The surface this nanobody covered on its target, a bacterial IS200/IS605 family transposase, was an arginine-rich patch formed by two loops, the adjoining strands and a helical stretch near the C-terminus. All structures and outcomes here were computed, and none was tested experimentally.

Target sequence: MSEYRRSAHTLYSLHYHFVCITKYRKPVLRGDVATEVRDLVREICRTQDIEILKWHVRLDHVHLLLSVPPHLAPSRVMQAIKGKTSHHLLMDRRKLREAFWGRHLWARGYFVSTSGNVTDDVIAEYIRLQGQDDEQFRVSD

Starting nanobody: QVQLVESGGGLVQAGGSLRLSCAASGFTFSSSDTAWYRQAPGKEREWVAAILGPDGLLKYADSVKGRFTISRDNAKNTVYLQMNSLKPEDTAVYYCYVFKSDEYWGQGTQVTVSA

Predicted starting complex, target first:
């Protein structure tokens, strides 16, 4: 019994892989931006009793492995993370805000899986499919 | 341990071309995020081009799109920036950048484009 957690009447082990991508795959998640993303994710997880098992911040996406309490839907977790990070990052960073027309840091949607084996190939395929959708909307003028 | 060495900079006339190279040791470029940045005197360092790690997507800043091409030769563990149709505004120190677990920067190579 490796990673079970307990609440009042529940013994659980709910591990989710999440991936979300910057809008247009802009390579902005570096330096101070990446540091603030990590700090905000850490605070959100702490306040909601979510445990961060692993995470990777790349220039254009974030991959999180989270242990989530049963009362939190995956969509609520991602809404909190994407919403709060987008708001705080764009509030104080004019050049970042201009790059996204003052709207949203993250592309619509997210990847979620409870699989124990989310490989780089799986992540790359999700990101590729998301890029195709963006390209269709930005099709040659 | 990780070392990035840029080369290929120099002086060139407007309209000319240069090819920058970034050779890595202690590190392999495959699946990493790699990029070129530049910094003109008195200006902030700015992103120029990138190869995004998971799927190898190529991204370019609007100011260089159509003129510059980023590429990678995994056998030589080297990233290139082919710069065509150079303008005086492209004058800057160009830096190789890699991110995997940490950020790594080269020392930079000077590109000067005369009118």
């Amino acid at each position: 019994m490796s990673e079970y957690r307990r609440s009042a009447h529940t013994l659980y082990s709910l591990h989710y892989h999440f991936v979300c991508i910057t809008k247009y795959r802009k390579p902005v998640l570096r330096g101070d931006v990446a540091t603030e993303v990590r700090d905000l994710v850490r605070e959100i997880c702490r306040t909601q009793d979510i445990e961060i098992l692993k995470w990777h911040v790349r220039l254009d996406h974030v991959h999180l492995l989270l242990s989530v309490p049963p009362h939190l839907a995956p969509s609520r977790v991602m809404q909190a993370i994407k919403g709060k990070t987008s708001h705080h990052l764009l509030m104080d960073r004019r050049k970042l805000r201009e790059a996204f027309w003052g709207r949203h840091l993250w592309a619509r949607g997210y990847f979620v899986s409870t699989s124990g084996n989310v490989t780089d190939d799986v992540i790359a395929e999700y990101i590729r499919l998301q890029g195709q959708d963006d390209e269709q909307f930005r099709v040659s003028d | 341990q990780v070392q990035l060495v840029e080369s290929g900079g120099g002086l060139v006339q407007a309209g000319g071309s240069l090819r920058l190279s970034c050779a890595a040791s202690g590190f392999t470029f495959s699946s990493s995020d790699t990029a070129w940045y530049r910094q003109a005197p008195g200006k902030e360092r700015e992103w120029v081009a990138a190869i995004l790690g998971p799927d190898g997507l190529l991204k370019y800043a609007d100011s260089v799109k159509g003129r510059f091409t980023i590429s990678r030769d995994n056998a030589k563990n080297t990233v290139y920036l082919q710069m065509n149709s150079l303008k005086p505004e492209d004058t800057a120190v160009y830096y190789c950048y890699v991110f995997k677990s940490d950020e790594y920067w080269g020392q930079g190579t000077q590109v000067t484009v005369s009118a």

Residues are numbered sequentially along each chain, without an antibody numbering scheme. At the start, the binder's CDR2 lay against target Arg25 and the helix carrying Ala124 and Ile127. CDR1 and CDR3 met target Arg58 and Leu59, while CDR3 and the framework shared target Arg30. Each variant was built on, and compared with, the best design so far, which I call the reference.

The first swap was Gly53→Val in CDR2, where the glycine only grazed target Arg58. It greatly improved predicted binding, and the variant became the reference. The valine packed against Arg58 and binder Pro54 reached target Asp120, although binder Asp33 lost its salt bridge to Arg58 and binder Leu52 left target Arg25. The added packing may have helped, or replacing a flexible glycine may have steadied the loop.

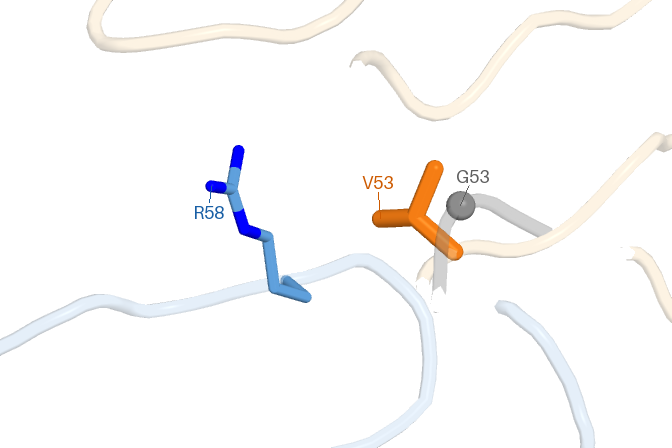
Gly53→Val beside target Arg58, with the old side chain gray, the new one orange and target residues blue. Throughout, dashed lines are the polar contacts of just the one model drawn; some don't hold up in repeat predictions, and the text doesn't count them.

Leu52→Phe enlarged a CDR2 residue that rested on target Leu59 and Asp60. The modelled complex was strongly destabilized. No reliable pose emerged, so there were no new contacts to inspect, but a rigid ring may not have fitted the space that leucine occupied.

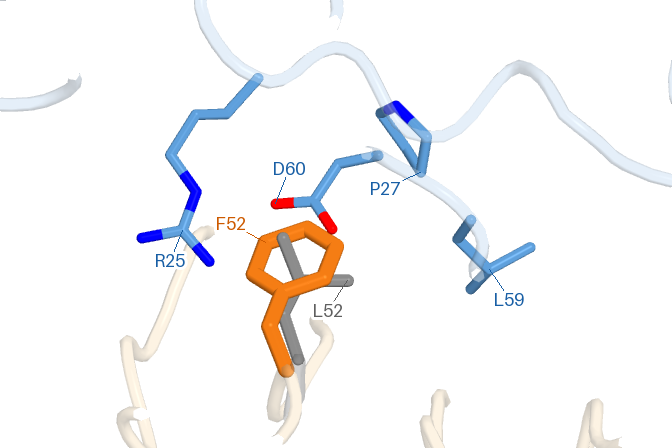
Leu52→Phe with target Arg25, Pro27, Leu59 and Asp60.

Asp55→Gly/Leu57→Val changed two CDR2 residues: the aspartate formed a salt bridge with target Arg25, and the leucine lay against Arg25 and target Glu135. With both installed, the nanobody was predicted to be a far inferior binder and could not be placed with confidence. This variant alone could not separate the lost charge from the shortened side chain.

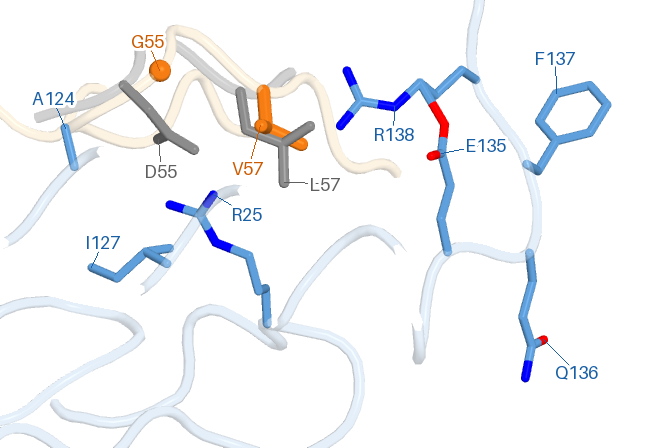
Asp55→Gly/Leu57→Val amid target residues including Arg25, Ile127 and Glu135.

Leu57→Val was then made alone, trimming the same contact with target Arg25 and Glu135. Predicted binding held, and the reference stayed as it was. Valine kept the Arg25 contact and gave up Glu135, which suggested that the longer reach was dispensable and that the glycine had caused the preceding loss.

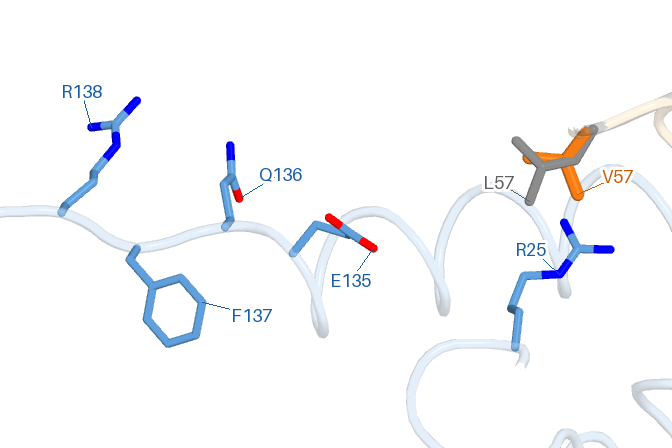
Leu57→Val with target Arg25 and the stretch from Glu135 to Arg138.

Pro54→Thr replaced the CDR2 residue sitting on target Asp120, Ile123 and Ala124. Computed recognition of the target was better, and this became the reference, carrying Val53 and Thr54. The threonine lay further along the helix, on Ala124 and Ile127, and binder Leu52 regained target Arg25. Releasing the proline's backbone constraint probably let the loop settle, with a small branched side chain suiting these nonpolar residues.

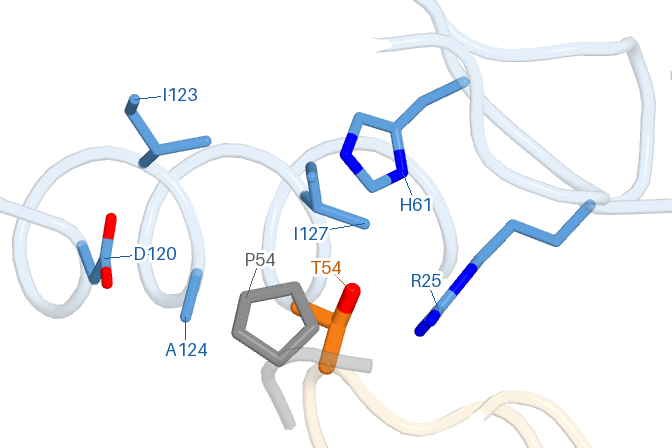
Pro54→Thr near target Asp120, Ile123, Ala124 and Ile127.

Asp55→Thr put a neutral residue where the binder had a salt bridge to target Arg25 and now also leaned on target Arg128. The swap appeared highly detrimental to predicted binding. Threonine hydrogen-bonded to Arg25, touched target Ala124 and Ile127, and made a backbone hydrogen bond with Arg128, but the pose shifted. Among other rearrangements, binder Tyr37 came off target Arg30 and binder Leu52 off Arg25. Neutral contacts apparently could not substitute for the charge pair.

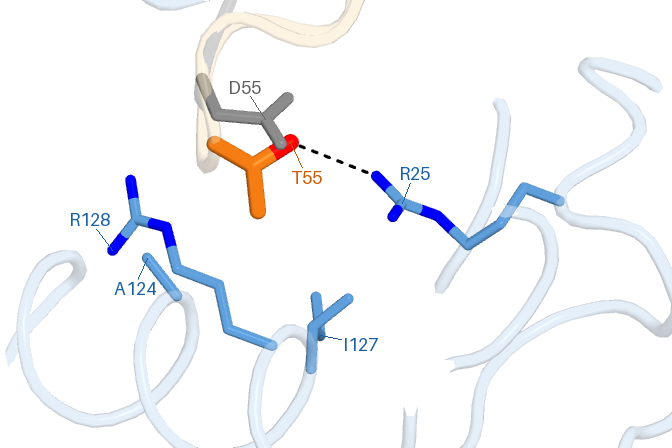
Asp55→Thr with target Arg25, Ala124, Ile127 and Arg128.

Leu52→Asn/Leu57→Arg exchanged both CDR2 leucines that lay against target Arg25, the first of which also touched target Leu59 and Asp60. The pair sharply weakened predicted binding and left no dependable pose. Asparagine would offer less nonpolar surface, and arginine would bring a positive charge close to Arg25, so either could have been responsible.

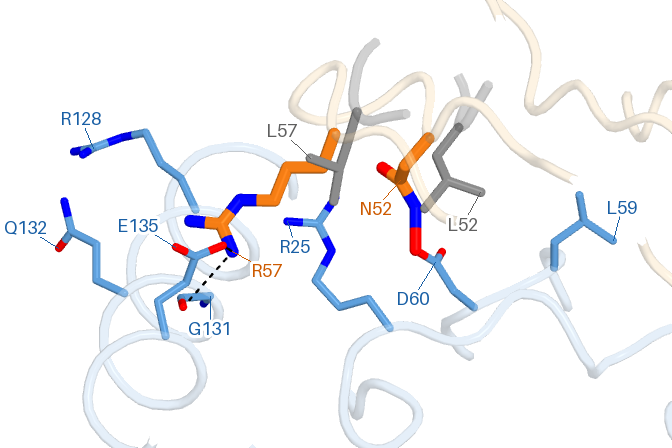
Leu52→Asn/Leu57→Arg amid target residues including Arg25, Leu59, Asp60 and Glu135.

In CDR3, Phe99→His/Lys100→Leu replaced a ring lying on target Val57, Arg58 and Leu59, along with a lysine that just brushed Arg58. This left the predicted stability of the complex essentially unchanged, and neither swap was kept. Histidine stayed on Leu59 and hydrogen-bonded to the backbone of Val57, while the new leucine found no lasting partner. A polar bond may have compensated for the reduced packing.

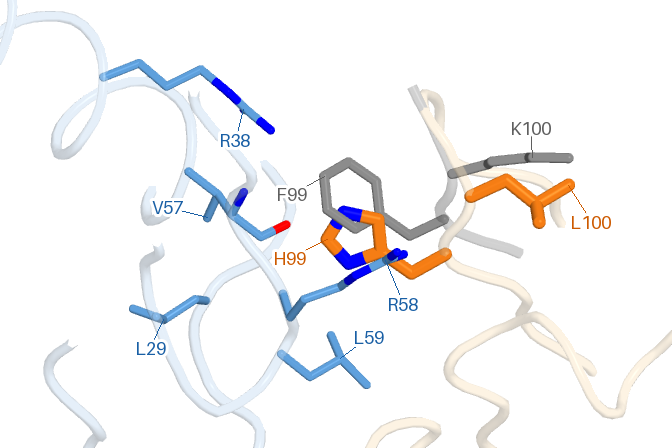
Phe99→His/Lys100→Leu near target Leu29, Arg38, Val57, Arg58 and Leu59.

Thr54→Met/Asp55→Tyr enlarged two CDR2 neighbors, the threonine on target Ala124 and Ile127 and the aspartate against target Arg25 and Arg128. The variant was expected to be a much inferior binder, and it had no convincing pose. Losing the salt bridge may have been enough, so the methionine could not be judged separately.

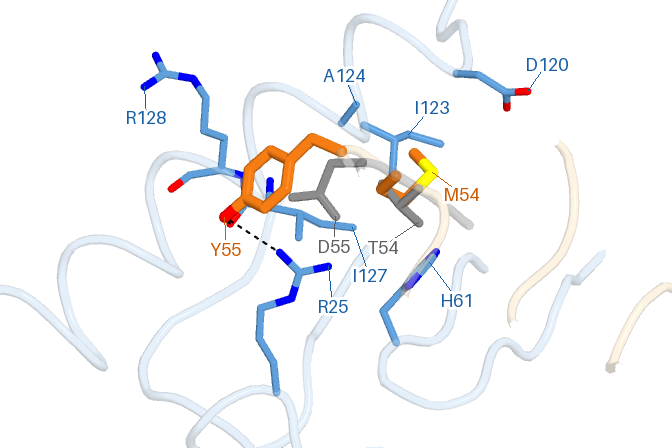
Thr54→Met/Asp55→Tyr with target Arg25 and helix residues including Ala124, Ile127 and Arg128.

Lys59→Tyr altered a CDR2 residue that hydrogen-bonded to the backbone of target Tyr24 and formed a salt bridge with target Glu135. Predicted binding worsened greatly, and the nanobody could no longer be positioned reliably. Tyrosine has neither the charge nor the flexibility of lysine, and presumably could not serve both partners.

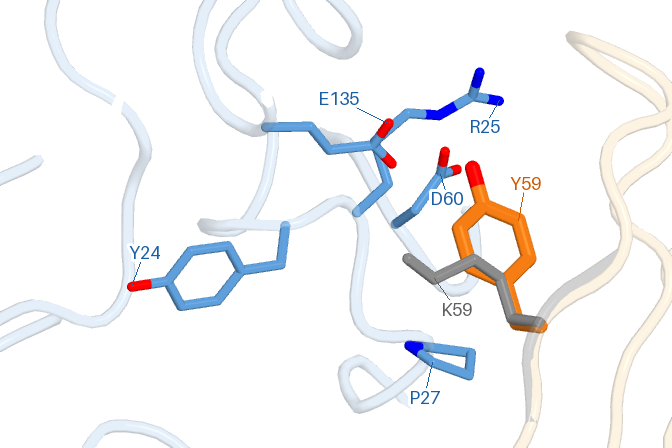
Lys59→Tyr, laid onto the earlier design's pose, near target Tyr24, Arg25 and Glu135.

Asp55→Ala/Glu103→Gln neutralized two binder acids. The aspartate paired with target Arg25, while the CDR3 glutamate paired with target Arg30 and hydrogen-bonded to the backbone of target Gly31. Modelled recognition was far poorer, with no trustworthy pose. Removing both salt bridges probably cost too much on so basic a surface, though their shares could not be told apart here.

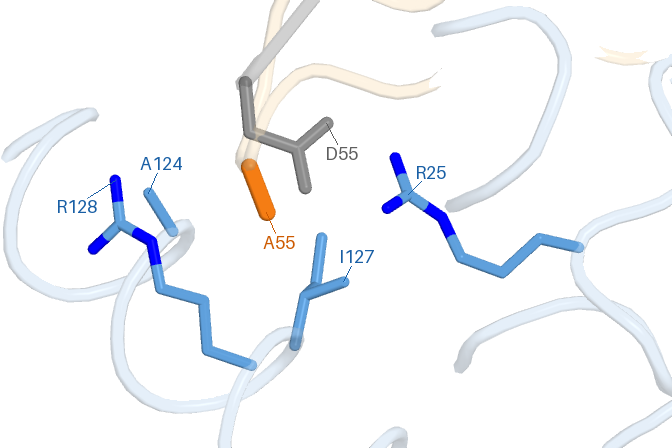
Asp55→Ala with target Arg25, Ala124, Ile127 and Arg128.

Asp55→Pro/Leu57→Phe changed the two CDR2 residues that met target Arg25 through charge and packing, respectively. The combination appeared severely detrimental to computed binding, and no pose was well supported. Proline removed the charge and could have distorted the loop, so this said little about phenylalanine itself.

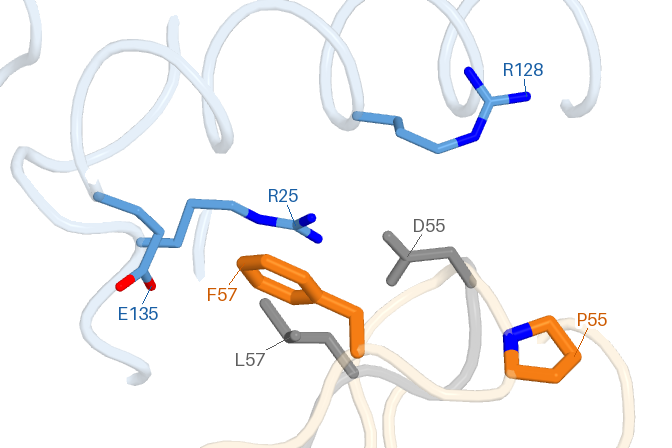
Asp55→Pro/Leu57→Phe with target Arg25, Arg128 and Glu135.

Tyr97→Trp enlarged a CDR3 aromatic that rested on target Arg30 and Leu59. It had no appreciable effect on predicted binding and was not carried forward. Tryptophan kept both partners, and binder Lys59 picked up target Pro27. Either ring seemed to provide enough flat surface.

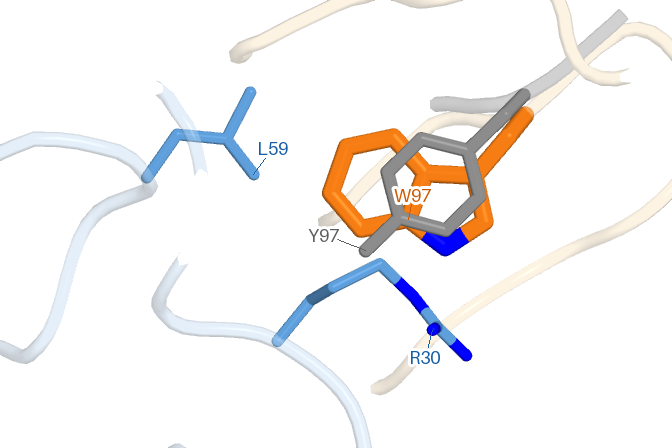
Tyr97→Trp with target Arg30 and Leu59.

Glu103→Gln, made alone, took the charge from the binder residue that engaged target Arg30 and the Gly31 backbone. It destabilized the modelled complex, though less drastically than the double swap. Glutamine kept the hydrogen bond to Gly31, but the salt bridge was gone and binder Leu52 slipped off target Leu59. Since the two side chains are so alike in shape, charge was the likely difference.

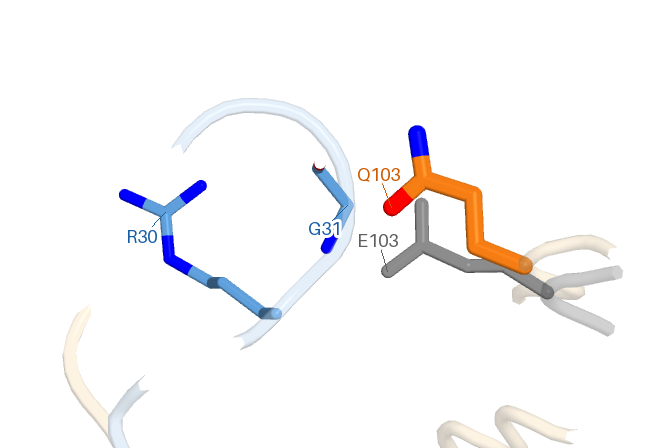
Glu103→Gln with target Arg30 and Gly31.

Asp55→Gly, also made alone, removed the binder side chain that paired with target Arg25 and leaned on Arg128. The result was predicted to be a far inferior binder, without a credible pose. Glycine was thus sufficient to account for the earlier loss alongside Val57. Every replacement tried here lacked the negative charge, which made the salt bridge the simplest common explanation.

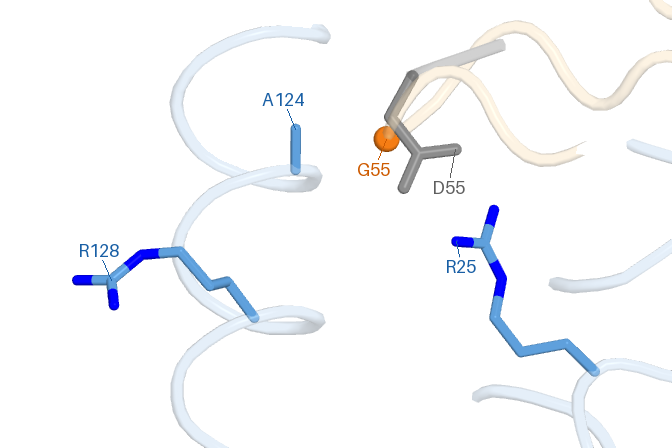
Asp55→Gly with target Arg25, Ala124 and Arg128.

Asp33→Leu, in CDR1, replaced a residue that lay against target Leu59 and hydrogen-bonded to its backbone. Computed binding worsened markedly, and the placement became uncertain. Leucine is of similar size but its side chain cannot accept a hydrogen bond, so it probably left that backbone group without a partner.

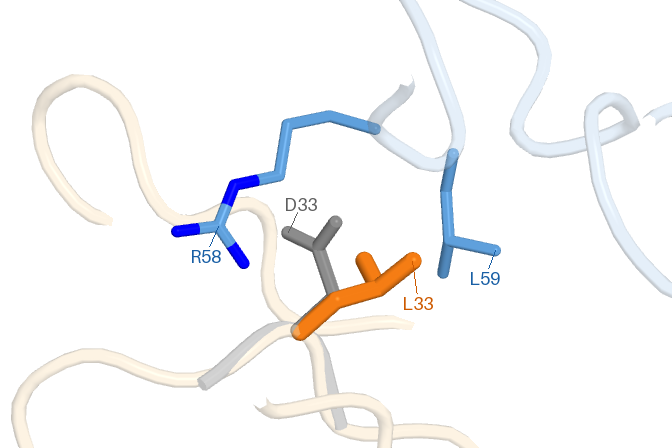
Asp33→Leu, laid onto the earlier design's pose, with target Arg58 and Leu59.

Val53→Gln/Phe99→Gln replaced the CDR2 valine on target Arg58 and the CDR3 ring on target Val57, Arg58 and Leu59. Predicted recognition was better, and the variant became the reference. Gln53 made no persistent contact, whereas Gln99 stayed against Leu59 and hydrogen-bonded to the backbones of target Leu29 and Leu59. Those bonds were a plausible source of the gain, but neither swap was tried alone. Packing on Arg58 seemed dispensable, so the earlier benefit of valine may have come more from replacing glycine.

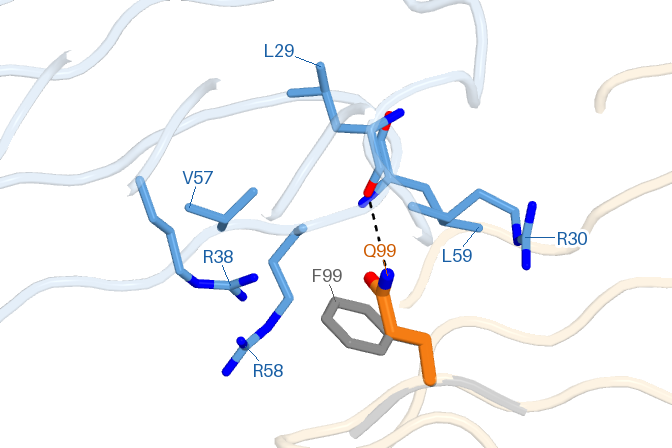
Phe99→Gln near target Leu29, Arg30, Val57, Arg58 and Leu59.

That variant was the best overall, differing from the start by Gly53→Gln/Pro54→Thr/Phe99→Gln. It was predicted to bind far better than the starting nanobody, although confidence in its interface was only moderate.

Final nanobody: QVQLVESGGGLVQAGGSLRLSCAASGFTFSSSDTAWYRQAPGKEREWVAAILQTDGLLKYADSVKGRFTISRDNAKNTVYLQMNSLKPEDTAVYYCYVQKSDEYWGQGTQVTVSA

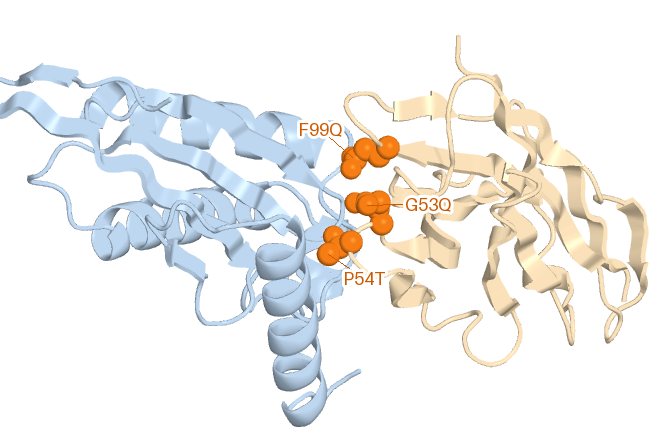
The final complex, with the target pale blue, the binder pale orange and the side chains that differ from the start as orange spheres.

Taken together, the predictions favored a binder that met this target's charges with opposite ones: Asp55 for target Arg25, Glu103 for target Arg30, and Lys59 for target Glu135 and the Tyr24 backbone. They also favored polar partners for the backbone around target Leu59 and Leu29, supplied by binder Asp33 and Gln99, though the latter was only tried together with Gln53.

For packing, the predictions preferred leucine at binder position 52 and threonine at 54, against target Ala124 and Ile127. They accepted leucine or valine at 57, and tyrosine or tryptophan at 97. Position 53 did better with valine than with glycine, yet needed no direct contact in the final design. The binder's framework residues Tyr37 and Trp105 on target Arg30, and Trp47 on target Pro27, were never varied. The changes to avoid were neutralizing the binder's Asp55 above all, and also its Glu103, putting an aromatic ring at 52 or 59, and trading the hydrogen bond at 33 for a purely nonpolar side chain.